# Varying a nanobody against a DUF1488 family protein

The starting design was a 114-residue nanobody (VHH) directed at a DUF1488 family protein from Pseudomonadota, possibly a single domain of it. Every structure, gain, loss and tie described here was computed rather than measured.

Target sequence: MIEPNQTAFILKVTRPDEAELSGQLVIFYAAITSSEEEALAIVRRAVKADAAVEPTGVRLSQQTASALVLEAGLARAL

Starting design: QVQLQESGGGLVQAGGSLRLSCAASGSILRNELYGWYRQAPGKQREFVAISIFLVTEYAGSVKGRFTISRDNAKNTVYLQMNSLEPEDTAVYYCNVDDAYGEYWGQGTQVTVSA

The two are predicted to dock like this:
């Protein structure tokens, strides 16, 4: 259950990857929390230190987040 | 690099339908995020729909009426707009966010008359 003051933030994670055409791998993460700043912190703790984490400005509705079985306080790769 | 071209806008009467297309050219990368946004005269650009992998999300004002989809063989993303209302009048923009960066199309005008 997602609390009324929480939102699923979508964050862009970019890390080096020589196997990728661009030399970089991009993975979008969702984090359910009360602020974008906290969402960034959650995702930064979940990924390698050499990865860049940026906000996308996109948020998922609570209905969509529930359908994906997202859990508050956790980061999930989409 | 990715280049985006929107099409399918136009004039339609209220209750009608339009399908917008966003053709992407250039390298196609895994895990890209496609978005549709719109900007009405005198207003800020607003979110309409996104698609990333198996996830889609819509603005509340369009949910149930608009559907985002994509055809990977054609490198094209679509926005099916049904039950159009005059309040949907705006320039619609396609957006892609991937490993090379964030890209925007030039926009396509949608006008819904009463």
């Amino acid at each position: 259950m997602i609390e009324p003051n929480q939102t699923a933030f979508i964050l862009k994670v970019t890390r080096p990857d020589e196997a990728e055409l661009s030399g970089q791998l991009v993975i979008f993460y969702a984090a359910i929390t009360s602020s974008e700043e906290e969402a960034l912190a959650i995702v930064r703790r979940a990924v390698k230190a050499d990865a860049a984490v940026e906000p996308t400005g996109v948020r998922l509705s609570q209905q969509t987040a529930s359908a994906l079985v997202l859990e508050a306080g956790l980061a999930r790769a989409l | 690099q990715v280049q985006l071209q929107e099409s399918g806008g136009g004039l339609v009467q209220a209750g009608g339908s339009l399908r917008l297309s966003c053709a992407a050219s250039g390298s196609i990368l895994r895990n890209e995020l496609y978005g549709w946004y719109r900007q009405a005269p005198g207003k800020q650009r607003e979110f309409v729909a996104i698609s990333i992998f198996l996830v889609t999300e819509y603005a509340g004002s369009v949910k149930g009426r608009f559907t985002i989809s994509r055809d990977n063989a054609k490198n094209t993303v679509y926005l099916q707009m049904n039950s159009l209302e005059p309040e949907d009048t705006a320039v619609y923009y396609c957006n892609v966010d991937d490993a090379y960066g964030e890209y925007w199309g030039q926009g396509t005008q949608v006008t819904v008359s009463a």

Numbering runs sequentially along each chain, without an antibody numbering scheme.

The binder lay across the target's strands and neighbouring loops and helices. In CDR1, L29 touched target L21, R30 formed a salt bridge with E20, N31 hydrogen-bonded to the V26 backbone, and L33 rested on F28. In CDR2, I50, I52 and V55 met target V58, F28 and L68 respectively, while E57 hydrogen-bonded to S61 and T64. Framework K63 hydrogen-bonded to target Q63. In CDR3, D97 paired with the charge of target K12, D98 made a backbone hydrogen bond to that lysine, and Y100 leaned on S22.

## Trial 1: N to G at position 31

Were the binder to take on N to G at position 31, the predicted result would be a loss of binding. N31 had lain against target V26 and hydrogen-bonded to its backbone. Glycine has no side chain for either job, which may have mattered here, but the variant could not be placed reliably.

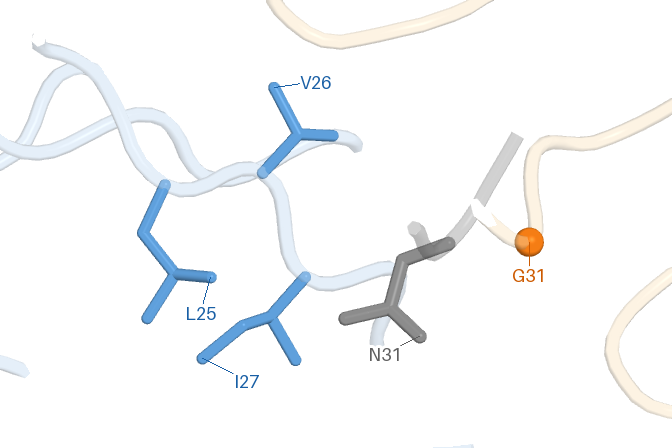
N to G at position 31, laid onto the earlier pose near target L25, V26 and I27, with the old side chain gray, the new orange and target residues blue. The close-ups each come from a single predicted structure, whose polar contacts are dashed; the text goes by what most predictions agree on, which may be fewer bonds.

## Trial 2: L to M at position 33

It would seem from the prediction that L to M at position 33 left affinity lower. L33 had rested on target F28. Methionine is also hydrophobic, but longer and more flexible, so it perhaps fitted the ring less snugly. No dependable pose emerged to check this.

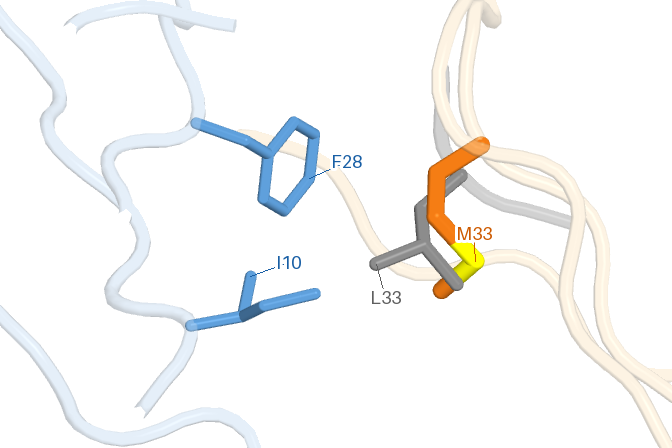
L to M at position 33, laid onto the earlier pose near target I10 and F28.

## Trial 3: F to G at position 53

The variant with F to G at position 53 was predicted to be a better binder than the best design so far. Neither residue held a steady target contact from this CDR2 position. Elsewhere, binder I52 gained target L78, while binder L29 lost L21. Removing the ring may have let the loop settle differently. The change was kept.

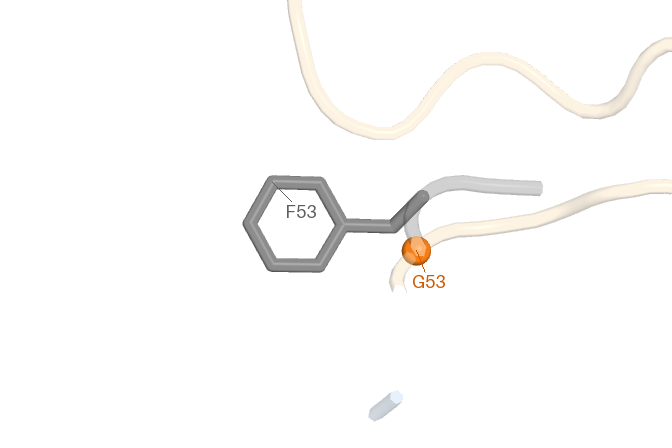
F to G at position 53, with no target residue close enough to draw.

## Trial 4: L to W at position 33, V to I at 55, A to M at 99, Y to S at 100

Judged against the best design so far, the variant with W33, I55, M99 and S100 had a far looser predicted hold. The original residues had met target F28 and V58 (L33), L60 and L68 (V55), V26 (A99) and S22 (Y100). Three side chains grew, so crowding was plausible, but the pose was uncertain and no single change could be blamed.

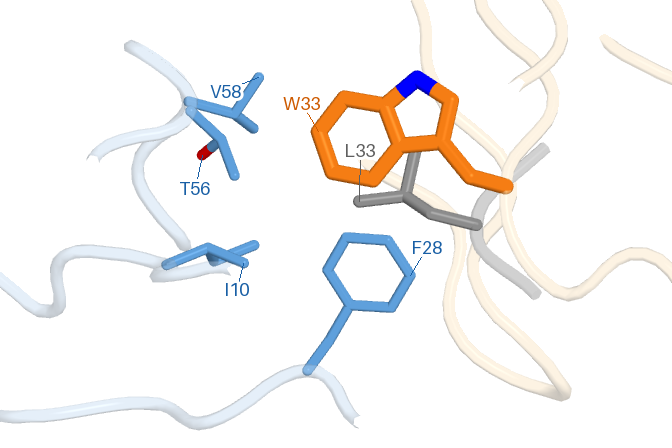
L to W at position 33, with target I10, F28, T56 and V58.

## Trial 5: V to K at position 55

Applied to this binder, V to K at position 55 yielded a far looser binder in the prediction. V55 had nestled against target L60 and helix residue L68. A long, charged lysine probably suited those oily surfaces poorly, though its placement remained unresolved.

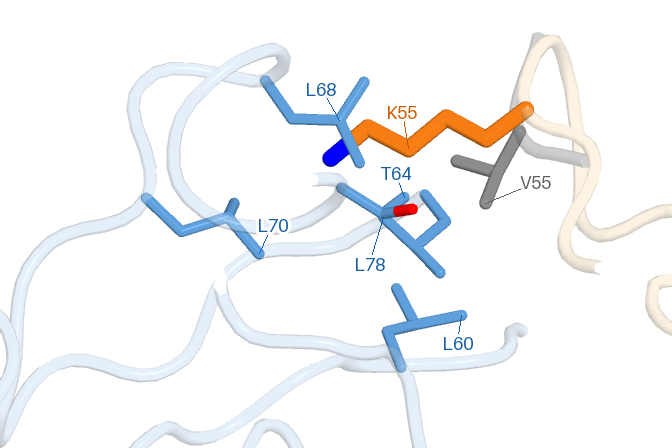
V to K at position 55, laid onto the earlier pose near target L60, T64, L68, L70 and L78.

## Trial 6: G to H at position 101

Were G to H made at position 101, the expected result would be a large loss of binding. G101 had only grazed target K12, and the variant had no trustworthy pose, so contacts explained little. CDR3 may have needed glycine's small size or backbone freedom.

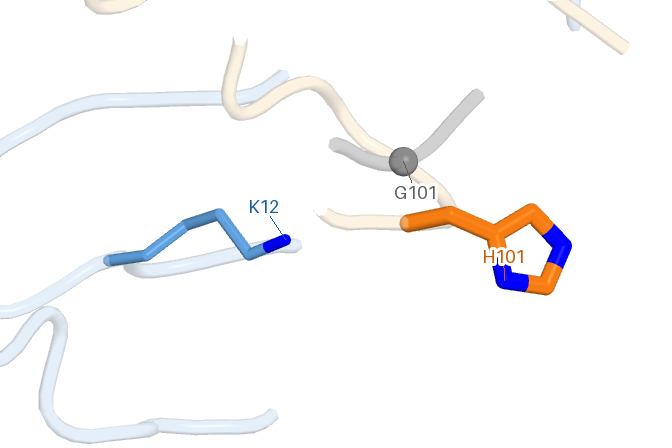
G to H at position 101, with target K12.

## Trial 7: N to L at position 31, E to T at 57, G to D at 101

It would seem that L31, T57 and D101 together left predicted affinity much lower. N31 had by now only brushed target V26, F28 and L78, and G101 had skimmed K12. E57 had hydrogen-bonded to target S61 and T64, which a short, uncharged threonine might struggle to reproduce. With no reliable pose and several changes, the cause stayed open.

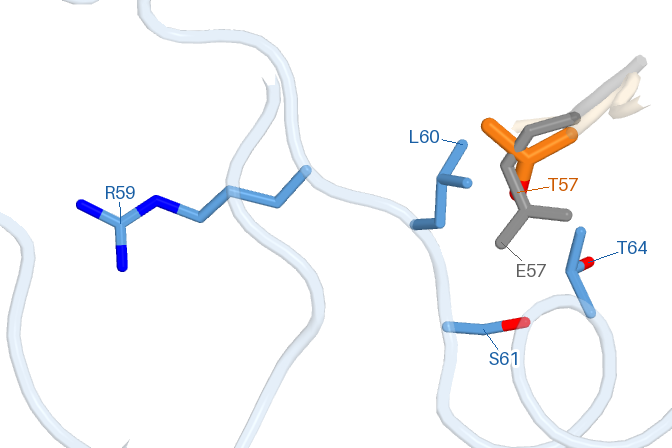
E to T at position 57, laid onto the earlier pose near target R59, L60, S61 and T64.

## Trial 8: E to D at position 57

The variant with E to D at position 57 was modelled as a better binder than the best design so far. D57 kept the hydrogen bonds to target T64 and to the side chain and backbone of S61, stayed against L60, and now also pressed on T64. Binder V55 lost touch with L60. The shorter acid plausibly made the same bonds with less flexibility to give up. It was carried forward.

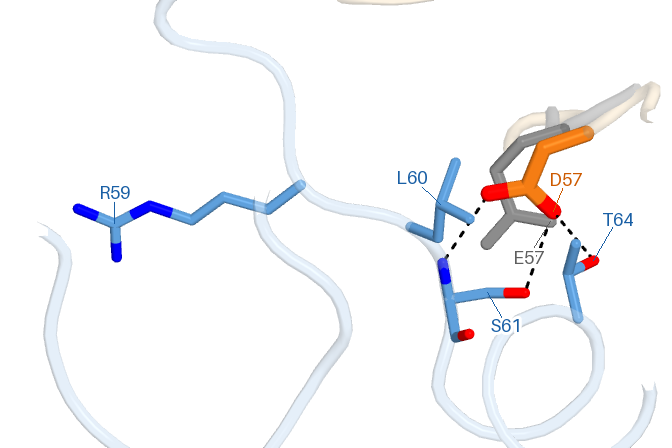
E to D at position 57, with target R59, L60, S61 and T64.

## Trial 9: N to G at position 31, I to V at 52, D to N at 97, D to T at 98

Judged against the best design so far, the variant with G31, V52, N97 and T98 had a firmer predicted hold, and all four were kept. N97 replaced the salt bridge to target K12 with a hydrogen bond and remained against K12 and F28. T98 preserved the backbone bond to K12, and V52 still met F28 and L78.

G31, unfavourable alone in trial 1, now replaced an asparagine that merely brushed target V26 and F28, so it perhaps cost less. The contacts did not reveal which change brought the gain.

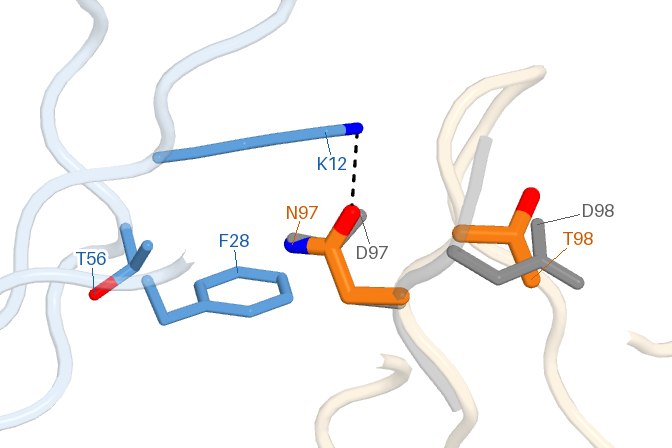
D to N at position 97 and D to T at 98, with target K12, F28 and T56.

## Trial 10: I to Y at position 50

Introducing I to Y at position 50 yielded a much looser modelled binder. I50 had rested on target V58. Y50 also reached I10, R59 and L60 and hydrogen-bonded to the R59 backbone, but binder D57 lost its contact with L60. Despite touching more of the target, the ring may have disturbed the fit around D57.

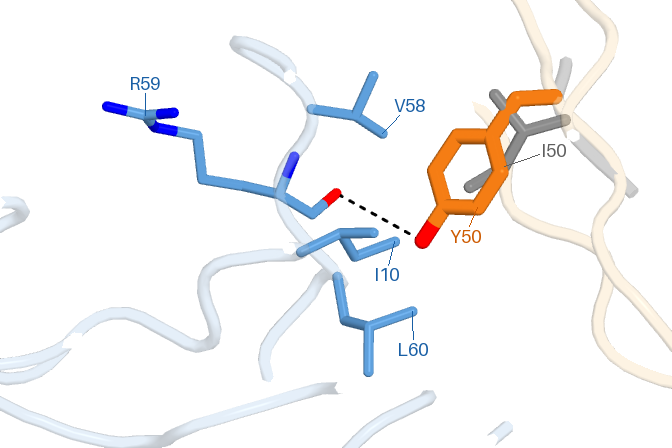
I to Y at position 50, with target I10, V58, R59 and L60.

## Trial 11: L to F at position 33

Were the binder to adopt L to F at position 33, the computed result would be a loss of binding. F33 kept leucine's contacts with target I10 and F28 and added V58. Taken with the methionine result, this suggested that leucine's shape mattered beyond its hydrophobicity.

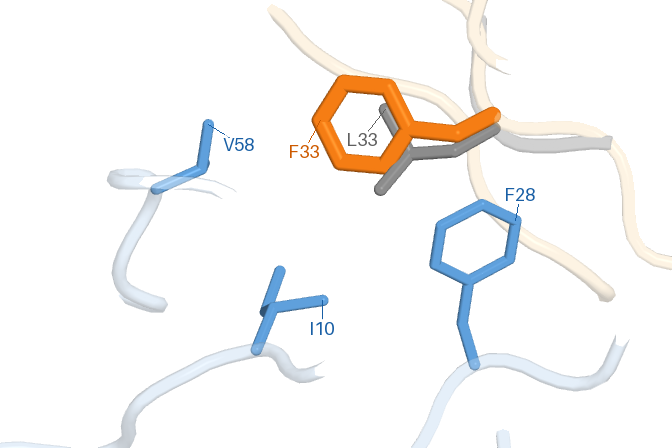
L to F at position 33, with target I10, F28 and V58.

## Trial 12: N to V at position 97

It would seem that N to V at position 97 left predicted affinity lower. V97 still lay against target K12 and F28 but lost the hydrogen bond to K12. A wholly nonpolar side chain was probably a poorer neighbour for the charged lysine.

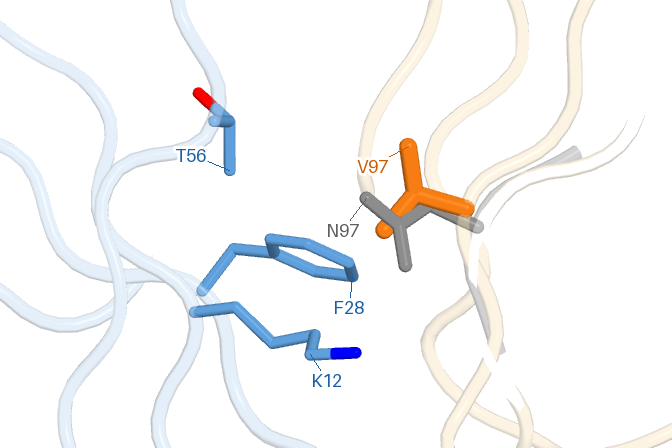
N to V at position 97, with target K12, F28 and T56.

## Trial 13: V to I at position 52, V to F at 55, D to L at 57, N to T at 97

The variant with I52, F55, L57 and T97 was predicted to bind far worse than the best design so far, and its pose was uncertain. V52 had met target F28 and L78, V55 had met L68, and N97 had bonded to K12. Leucine could not supply the side-chain hydrogen bonds of D57 to target S61 and T64, a plausible cost that was not isolated.

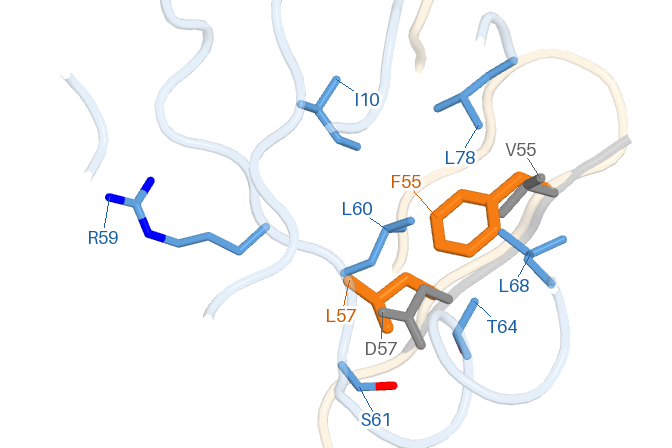
D to L at position 57 and V to F at 55, laid onto the earlier pose near target I10, R59, L60, S61, T64, L68 and L78.

## Trial 14: I to V at position 50

Judged against the best design so far, I to V at position 50 left the predicted hold about as firm. V50 rested on target V58 just as I50 had, suggesting that either compact, branched side chain sufficed. I50 stayed.

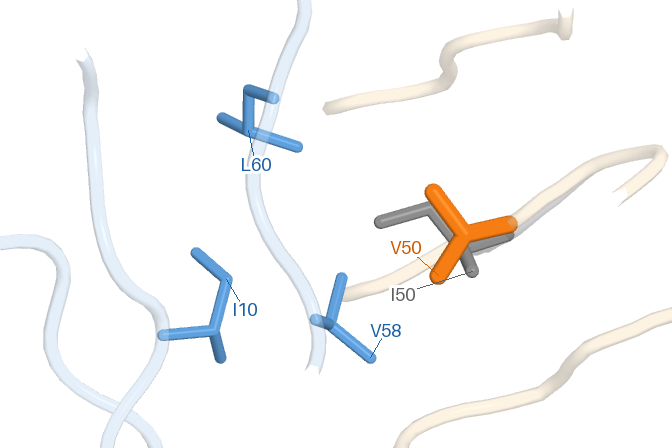
I to V at position 50, with target I10, V58 and L60.

## Trial 15: A to W at position 99

Applied in CDR3, A to W at position 99 yielded a looser binder in the model. W99 kept alanine's contacts with target Q24 and V26 and extended to S22. The extra contact brought no net benefit, perhaps because the large ring sat awkwardly against the strand.

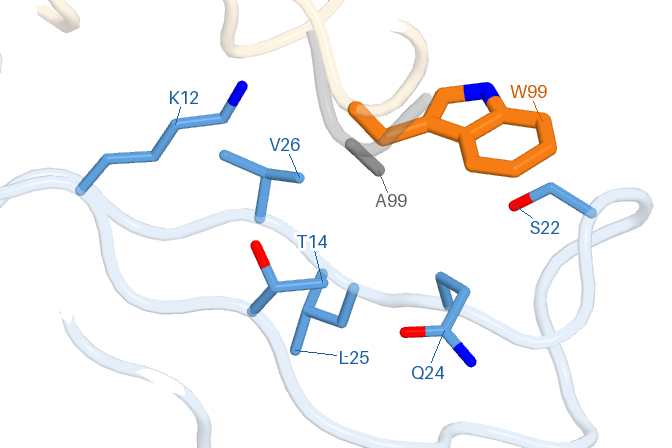
A to W at position 99, with target K12, T14, S22, Q24, L25 and V26.

## Trial 16: I to V at position 28, E to A at 32, Y to T at 100

Were the binder to take on V28, A32 and T100, the predicted result would be an improvement in binding. V28 grazed target L21, where I28 had no steady contact, and A32 brushed F28 as E32 had. T100 gave up tyrosine's packing and backbone hydrogen bond at target Q24, only skimming S22.

Binder R30 regained its salt bridge with target E20, which had lapsed along the way. The smaller side chains may have let CDR1 settle better, though none could be credited individually. All three were kept.

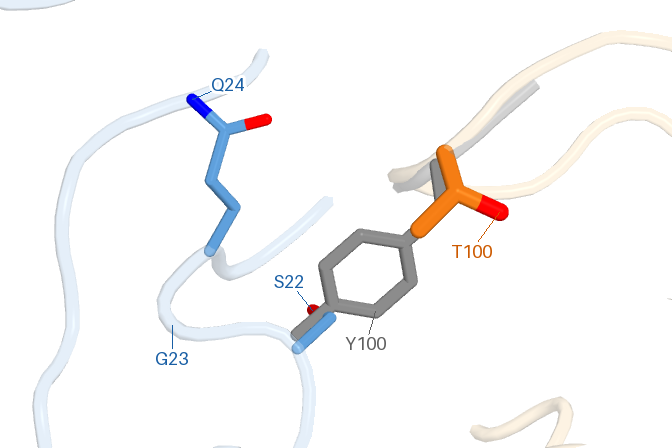
Y to T at position 100, with target S22, G23 and Q24.

## Trial 17: N to H at position 97

It would seem that N to H at position 97 left computed affinity about where it was. H97 lost target K12, kept F28 and gained T56, while the salt bridge from binder R30 to E20 disappeared. The polar ring's new packing may have compensated, so the hydrogen bond to K12 did not appear essential. N97 stayed.

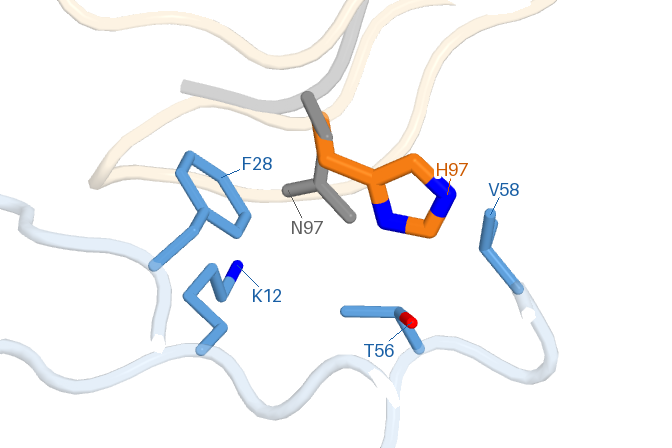
N to H at position 97, with target K12, F28, T56 and V58.

## Trial 18: A to G at position 32, L to Y at 33, G to Q at 53, A to G at 99

The variant with G32, Y33, Q53 and G99 was predicted to be a far worse binder than the best design so far. G32 still brushed target F28, Y33 kept F28 but traded I10 for T56 and V58, and Q53 settled against L78. G99 lost the packing on target Q24 and V26, only grazing V26 and K12. Binder R30 lost its salt bridge, and N97 parted from K12. The damage was widespread and could not be assigned to one change.

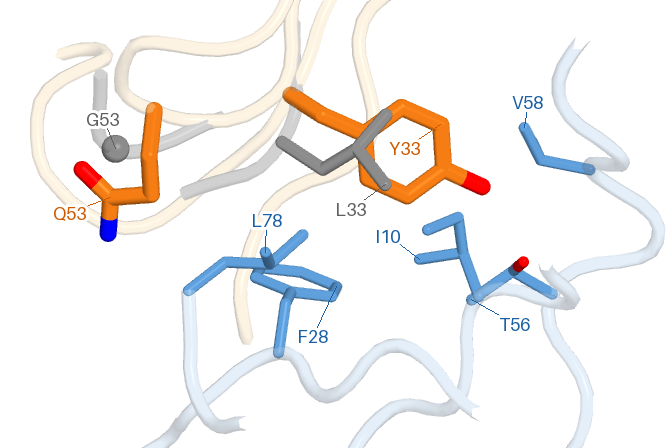
L to Y at position 33 and G to Q at 53, with target I10, F28, T56, V58 and L78.

## The best design overall

The design from trial 16 finished best, with a confidently modelled interface and far better predicted binding than the start. It carried V28, G31, A32, V52, G53, D57, N97, T98 and T100.

Final design: QVQLQESGGGLVQAGGSLRLSCAASGSVLRGALYGWYRQAPGKQREFVAISVGLVTDYAGSVKGRFTISRDNAKNTVYLQMNSLEPEDTAVYYCNVNTATGEYWGQGTQVTVSA

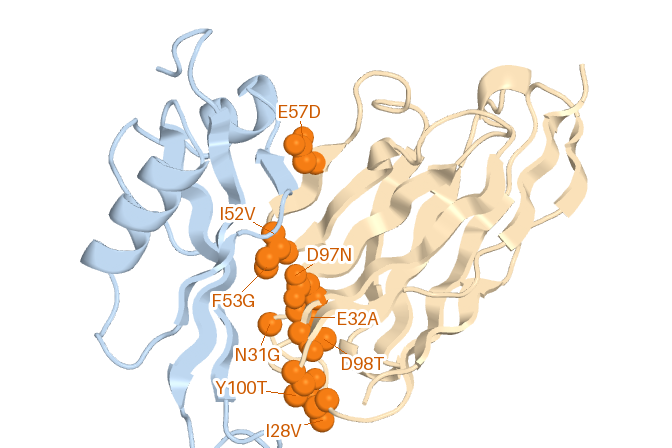
The whole final complex, target pale blue and binder pale orange, with side chains that differ from the start as orange spheres.

## What this target wants from a binder

The predictions favoured modest hydrophobic side chains over the target's nonpolar surface: binder L33 on I10 and F28, I50 or V50 on V58, V52 on F28 and L78, V55 on L68, and A99 on Q24 and V26.

Around that surface they favoured polar partners, most clearly a short acid at binder position 57 for target S61 and T64. Position 97 did better with asparagine or histidine than with valine. The best design also bonded to target K12 through the backbone at position 98 and paired R30 with target E20. Glycine was preferred to phenylalanine at binder position 53 and to histidine at 101.

The predictions argued against lysine at binder position 55, methionine at 33, and aromatic rings at 33, 50 and 99. Those rings reached more target residues yet lowered predicted binding, suggesting that fit counted for more than added contact.